# Designing a nanobody against a thioesterase domain-containing protein

A glutamate stands out from a strand of the target, a thioesterase domain-containing protein, and takes hydrogen bonds from hydroxyl groups on the starting nanobody. The surrounding site is a mix of charged, polar and hydrophobic residues on strands and a neighbouring loop. Every structure and outcome here is a computed prediction, not a laboratory measurement.

Target: MAERESRPLAWLGIETVKAGRGEVALEMEGRPDFADGDRIHRGFLAVLAQSALEGAIAADAVPGQAASGFDLQCNFTGVARAGERLRAVARVVHSGRRTALAECTITGPQGRLIGTATATFQPAEADG

Starting binder: EVQLQASGGGLVQAGGSLRLSCAASRSDSVPIKAGWYRQAPGKQRELVASITLLGSTKYPDSVKGRFAISRDNAENTVYLQMNSLKPEDTAVYYCNTEDAYFREFWGQGTQVTVSS

In silico complex, binder last:
Amino acid sequence: MAERESRPLAWLGIETVKAGRGEVALEMEGRPDFADGDRIHRGFLAVLAQSALEGAIAADAVPGQAASGFDLQCNFTGVARAGERLRAVARVVHSGRRTALAECTITGPQGRLIGTATATFQPAEADG
Amino acid sequence: EVQLQASGGGLVQAGGSLRLSCAASRSDSVPIKAGWYRQAPGKQRELVASITLLGSTKYPDSVKGRFAISRDNAENTVYLQMNSLKPEDTAVYYCNTEDAYFREFWGQGTQVTVSS
């Protein structure tokens, strides 16, 4: 079983468009098969946001081990529609010894706000 | 294109306060990050305050506790409250914003002069 690639990212067509110190931008096309009618199901927006949040934590120079998230809070104030390219930008906003906090903004075309998300992480385990 | 208008500068005595405003002339999208920078003559431009869409702020030690950044997303305006001003705060203050594509937009500066 090849389980090293991010299978949810590949399956959903999520692409990394920028990655660097505690910051990641991902994009995903709002495919019609993600939609309930014209509107993208919010669960797919949550996966996009979580992927960006995890990416930002990983890019914060943590040696070789993904941090384990223990929450995800999303607020959806706009609508993502089928056919739109969706962008998630995530940043680490606090990085402590026991916890890290990241924020994510989800936008549609022209930077239109769709939602925001936050997540808290802690080191899952040391490299061993 | 987003155009930013910074205002609120002026001359103030040491210990005084000023409030700077940065209004966007276009509001097709909400910036994901906004900030204030300053540049004194002969010095490099430096960050004074930044704020994300979700309200997370950052300040250098030189202004921490004296300056407060805030934003009003409904008015598409960013503010910098500057208290306990010192002559060392004398500079041209610039606002900027960053969108989801990491494009930066800068306002023209507003002069702040703090006399002793």

Numbering is sequential along each chain and follows no antibody scheme. Each variant makes a replacement in the running best binder, which is at first the starting design.

1. Is tyrosine in place of Val30, in CDR1, likely to harm binding? Result: Yes, it is predicted to be harmful. Valine only grazes target Gly111, and with tyrosine the binder cannot be placed reliably. The large ring may lack room beside the target's loop.

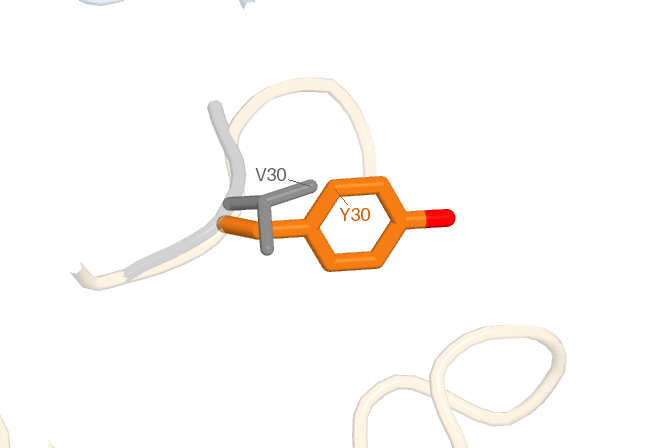
Tyrosine (orange) in place of Val30 (gray), laid onto the earlier pose, with no target residue (blue in other close-ups) near enough to draw. Throughout, dashed lines are the polar contacts of just the one model drawn; the text counts only contacts that most of the models share.

2. Is binding impaired by phenylalanine in place of Tyr101, in CDR3? Result: Not at all; predicted binding is enhanced, and this becomes the running best. The ring still rests against target Arg87 and now also meets Gln110. Losing the hydroxyl may let it settle closer to the loop.

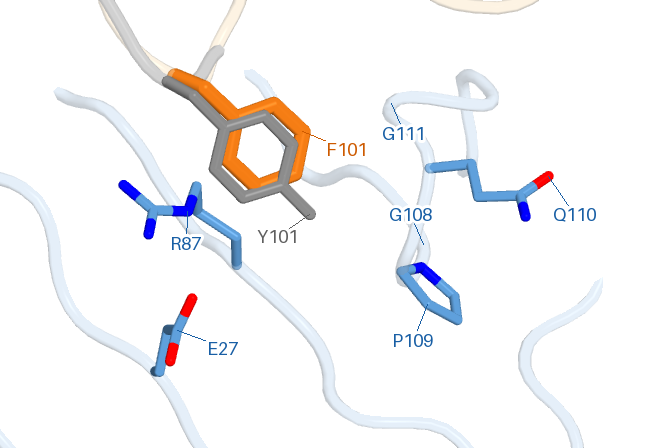
Phenylalanine in place of Tyr101, with target Arg87, Pro109 and Gln110.

3. Does lysine in place of Ser56, in CDR2, help or hurt? Result: It hurts predicted binding badly. Serine lies against target Val93 and hydrogen-bonds to Glu103, whereas lysine leaves the docking uncertain. Although its charge complements glutamate, lysine is probably too long for this spot.

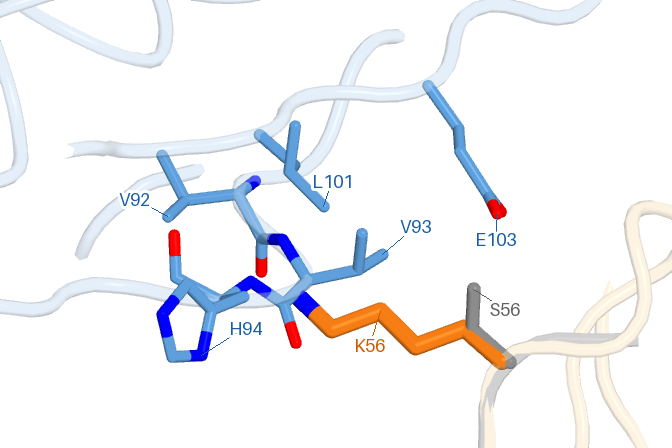
Lysine in place of Ser56, laid onto the earlier pose, with target Val93 and Glu103.

4. Can you tell whether leucine in place of Ala100, in CDR3, improves or worsens binding? Result: It greatly worsens predicted binding. Alanine touches target Thr107 while its backbone hydrogen-bonds to Arg87. No dependable arrangement emerges with leucine, perhaps because its bulk pushes that backbone away.

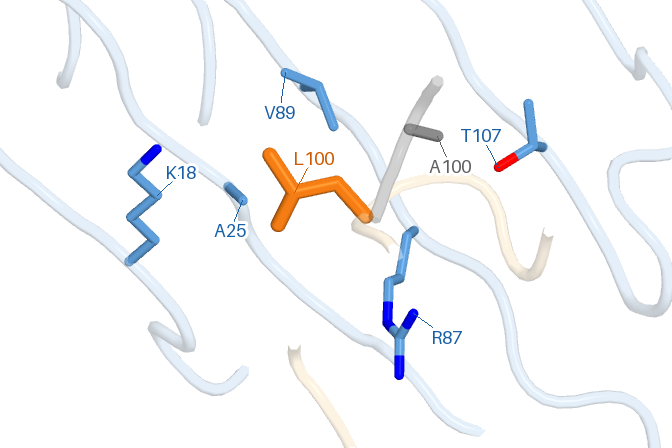
Leucine in place of Ala100, with target Arg87, Val89 and Thr107.

5. Does aspartate in place of Ser29, in CDR1, make the association less stable? Result: Yes, it is predicted to be much less stable. Serine merely brushes target Gln110 and Gly111, yet the variant has no convincing fit. Such light contacts do not explain the loss, though a charge may be costly to shield from water here.

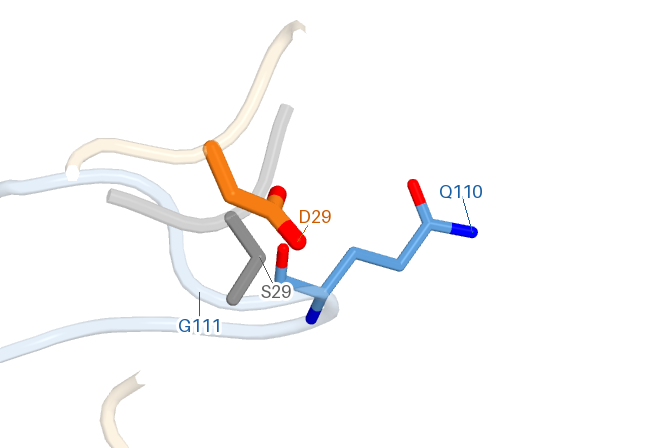
Aspartate in place of Ser29, with target Gln110 and Gly111.

6. Could you say whether leucine in place of Phe101 is a favourable change? Result: No, it is predicted to be strongly unfavourable. The ring lies against target Arg87 and Gln110, and without it the binder's placement is unsure. Since tyrosine also fits here, a flat aromatic face seems to matter more than hydrophobicity alone.

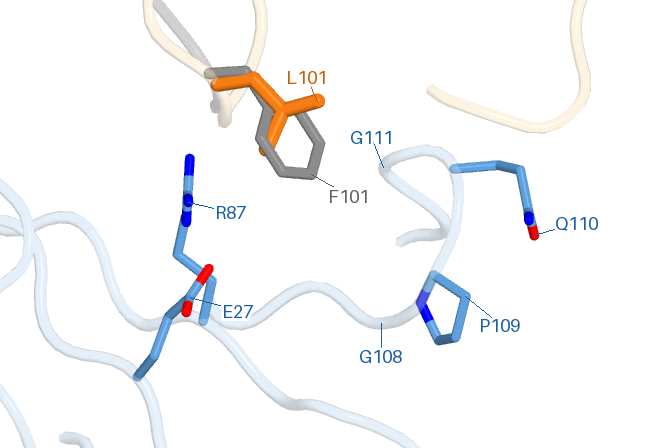
Leucine in place of Phe101, with target Arg87, Pro109 and Gln110.

7. Is aspartate in place of Ser56 likely to harm binding? Result: Yes, it is predicted to be very harmful. The binder docks differently, and serine's contacts with target Val93 and Glu103 give way to no lasting contact. Repulsion from Glu103 may contribute, but lysine also fares badly, suggesting a need for a small, neutral residue.

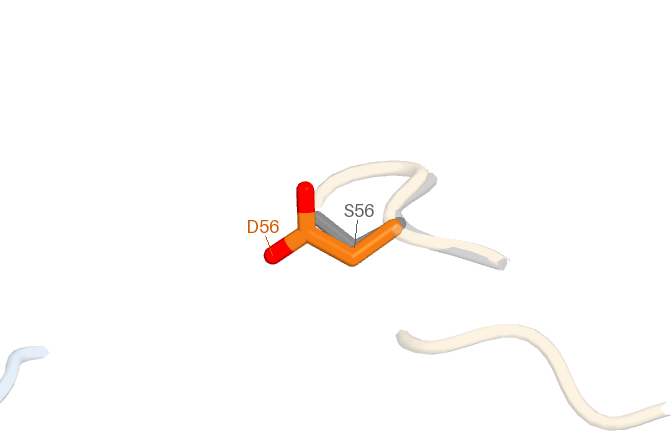
Aspartate in place of Ser56, with the old binder laid onto the new pose and no target residue near enough to draw.

8. Is binding impaired by valine in place of Thr52, in CDR2? Result: Yes, modelled binding is severely impaired. Threonine hydrogen-bonds to target Glu103, while valine yields no trustworthy complex. The side chains are similar in shape, so the missing hydroxyl is the likely cause.

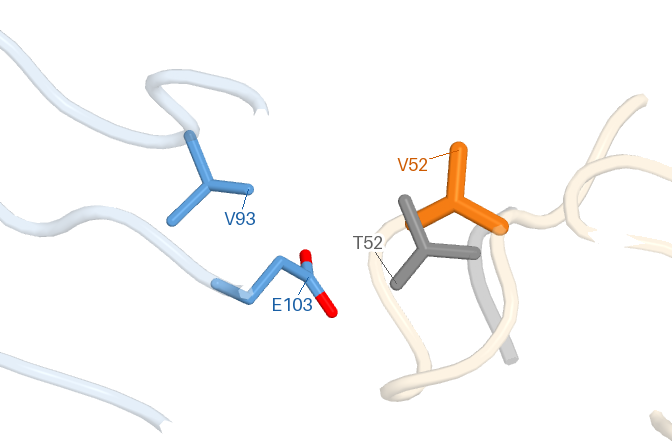
Valine in place of Thr52, with target Val93 and Glu103.

9. Does serine in place of Leu54, in CDR2, help or hurt? Result: It hurts predicted binding greatly. Leucine nestles against target Glu103 and Thr116, and with serine the binder finds no clear seat. A short polar side chain probably leaves that surface uncovered.

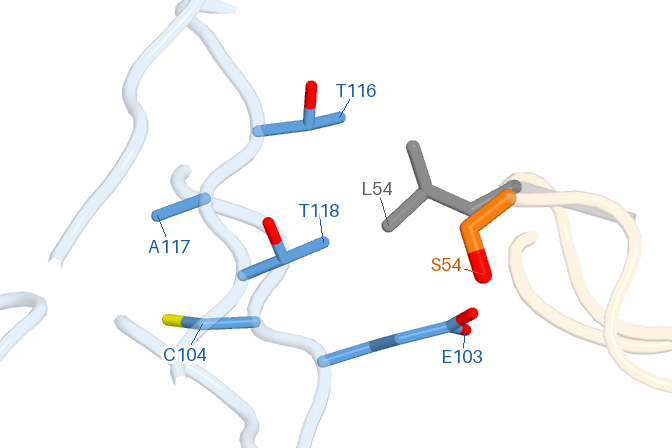
Serine in place of Leu54, laid onto the earlier pose, with target Glu103 and Thr116.

10. Can you tell whether isoleucine in place of Leu54 improves or worsens binding? Result: It sharply worsens computed binding. Leucine's fit against target Glu103 and Thr116 gives way to uncertain docking. Isoleucine has the same size but branches nearer the backbone, which suggests that shape matters here.

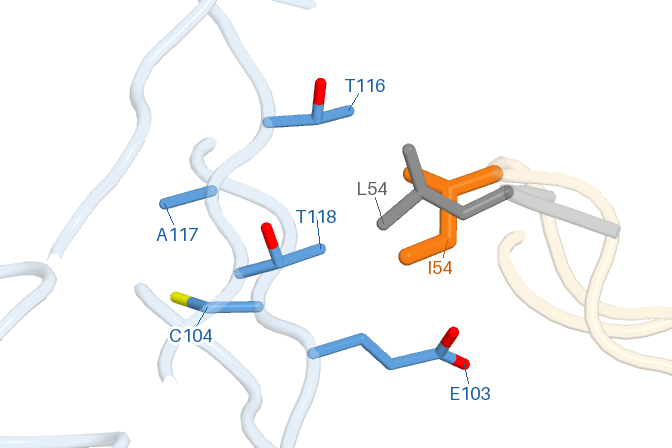
Isoleucine in place of Leu54, with target Glu103 and Thr116.

11. Does lysine in place of Leu54 make the association less stable? Result: Yes, it is predicted to be less stable, though the loss is smaller than with serine or isoleucine. The binder shifts, and lysine hydrogen-bonds to the backbone of target Thr16 instead of covering Glu103 and Thr116. The original patch seems to prefer a nonpolar partner despite its glutamate.

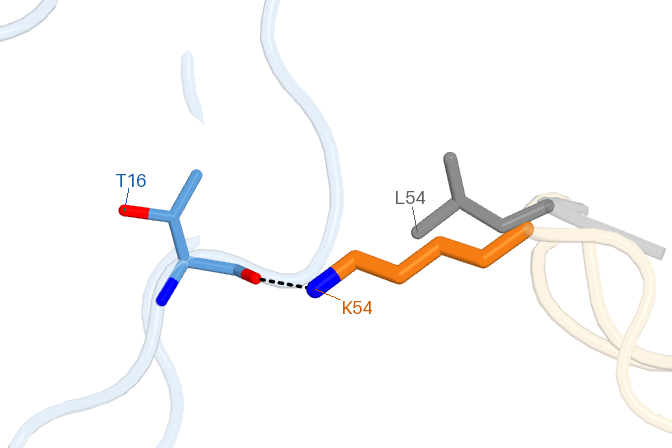
Lysine in place of Leu54, with target Thr16 and the old binder laid onto the new pose.

12. Could you say whether glycine in place of Phe102, in CDR3, is a favourable change? Result: No, it is predicted to be highly unfavourable. Phenylalanine spans target Lys18, Glu23, Ala25 and Val89, and with glycine the complex is poorly defined. Removing the ring presumably sacrifices this broad contact and may also loosen CDR3.

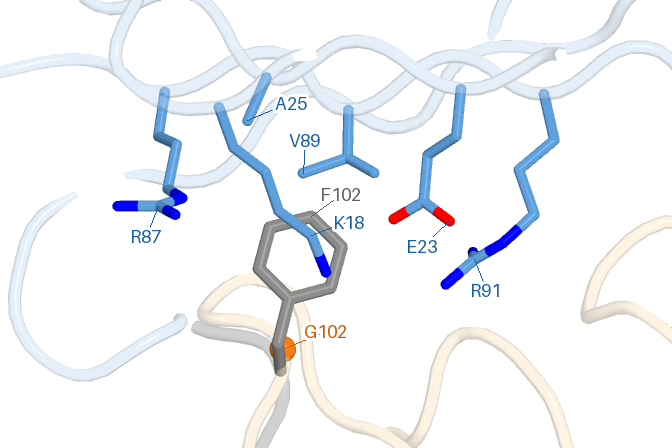
Glycine in place of Phe102, with target Lys18, Glu23, Ala25 and Val89.

13. Is phenylalanine in place of Leu54 likely to harm binding? Result: Yes, the predicted harm is large. Leucine fits against target Glu103 and Thr116, but phenylalanine gives no reliable placement. Its rigid ring is probably too broad for the space.

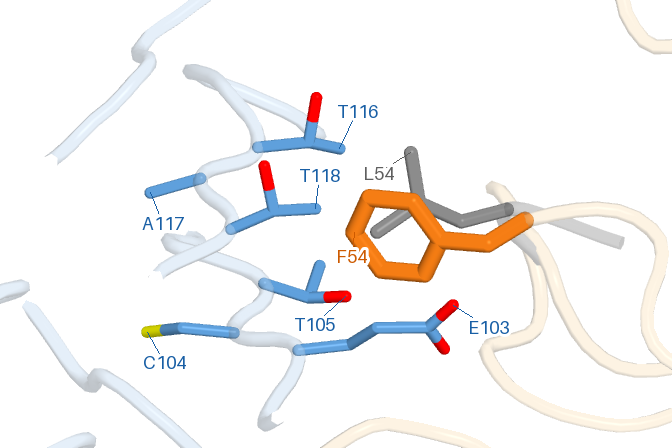
Phenylalanine in place of Leu54, with target Glu103, Thr105 and Thr116.

14. Is binding impaired by alanine in place of Ser29? Result: Not at all; predicted binding is enhanced, and Ala29 joins Phe101 in the running best. Like serine, alanine only skims target Gln110 and Gly111 in this comparison, so its contacts do not explain the gain. Together with the aspartate variant, this suggests a preference for a small, nonpolar residue.

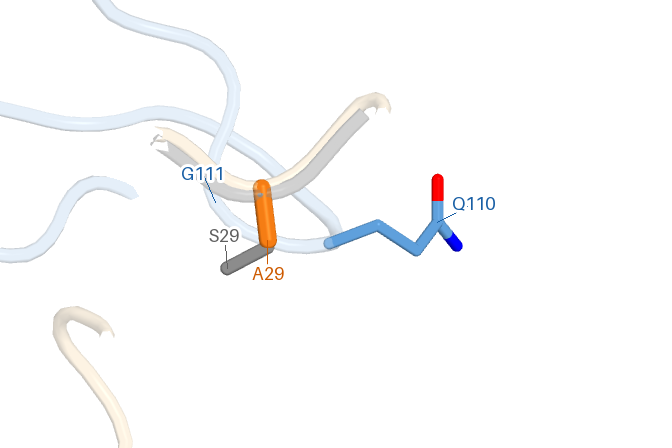
Alanine in place of Ser29, with target Gln110 and Gly111.

15. With Ala29 now next door, does tyrosine in place of Val30 help or hurt? Result: It hurts predicted binding, this time severely. In the running best, valine leans on target Leu113 and forms a backbone-to-backbone hydrogen bond with Gly111. Tyrosine again leaves the docking unresolved, and its bulk may now have a closer fit to disrupt.

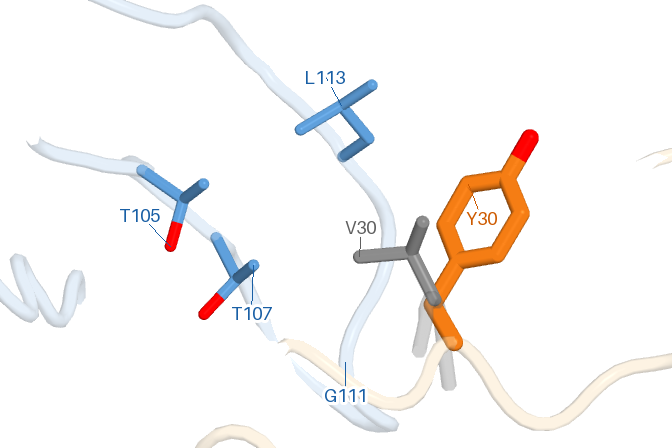
Tyrosine in place of Val30, with target Gly111 and Leu113.

16. Can you tell whether glutamine in place of Lys33, in CDR1, improves or worsens binding? Result: It improves predicted binding and is carried into the running best. Lysine holds a positive charge near target Arg91, which is also positive, whereas neutral glutamine hydrogen-bonds to it. The gain probably comes from exchanging a repulsion for an attraction.

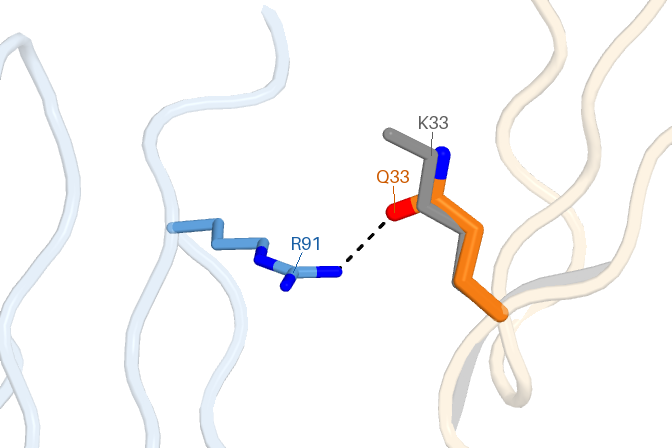
Glutamine in place of Lys33, with target Arg91.

17. Does methionine in place of Leu54 make the association less stable? Result: No, predicted stability is about the same, and the running best keeps leucine. Methionine retains the contacts with target Glu103 and Thr116 and reaches Ala117 and Thr118, without a clear benefit. Its flexible, nonpolar chain can probably adopt a leucine-like shape.

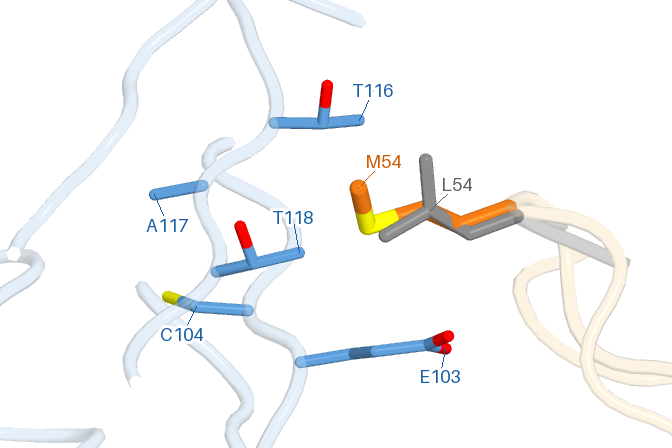
Methionine in place of Leu54, with target Glu103, Thr116, Ala117 and Thr118.

The overall best design has alanine in place of Ser29, glutamine in place of Lys33 and phenylalanine in place of Tyr101. It is predicted to bind far better than the start, with moderate confidence in the modelled interface.

Final binder: EVQLQASGGGLVQAGGSLRLSCAASRSDAVPIQAGWYRQAPGKQRELVASITLLGSTKYPDSVKGRFAISRDNAENTVYLQMNSLKPEDTAVYYCNTEDAFFREFWGQGTQVTVSS

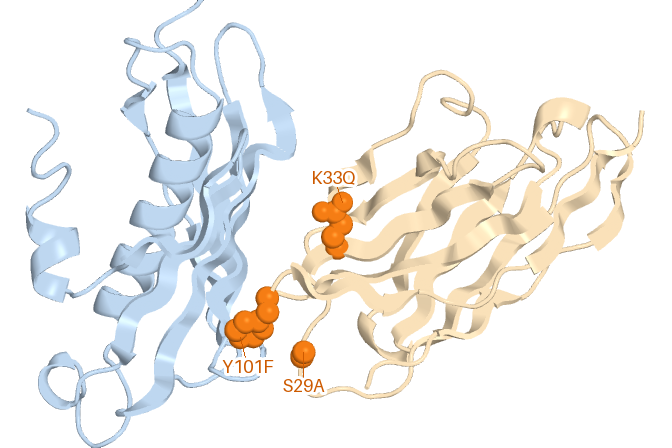
The final complex, with the target pale blue, the binder pale orange and the side chains that differ from the start as orange spheres.

What does this target want from a binder? Around target Glu103, the predictions favour small hydroxyl-bearing residues at binder positions 52 and 56, with leucine or methionine at 54. They disfavour removing the hydroxyl at 52, placing either charge at 56, and using a short polar, charged, beta-branched or aromatic residue at 54.

In CDR3, they favour a small residue at 100, whose backbone can reach target Arg87, and phenylalanine at both 101 and 102. Extra bulk at 100 and loss of either ring are changes to avoid. Beside target Arg91, they prefer a neutral hydrogen-bond acceptor to a positive charge at binder position 33, while binder Glu98 supplies a salt bridge.

Along the target's loop, they favour compact, nonpolar Ala29 and Val30 on the binder over a negative charge at 29 or a large ring at 30. Binder Ile32 rests on target Val89 and Thr105, and binder Leu53 on target Leu113, though no variant tests either of them or Glu98. Overall, the predictions favour keeping the existing shape fit and making small adjustments to polarity and charge.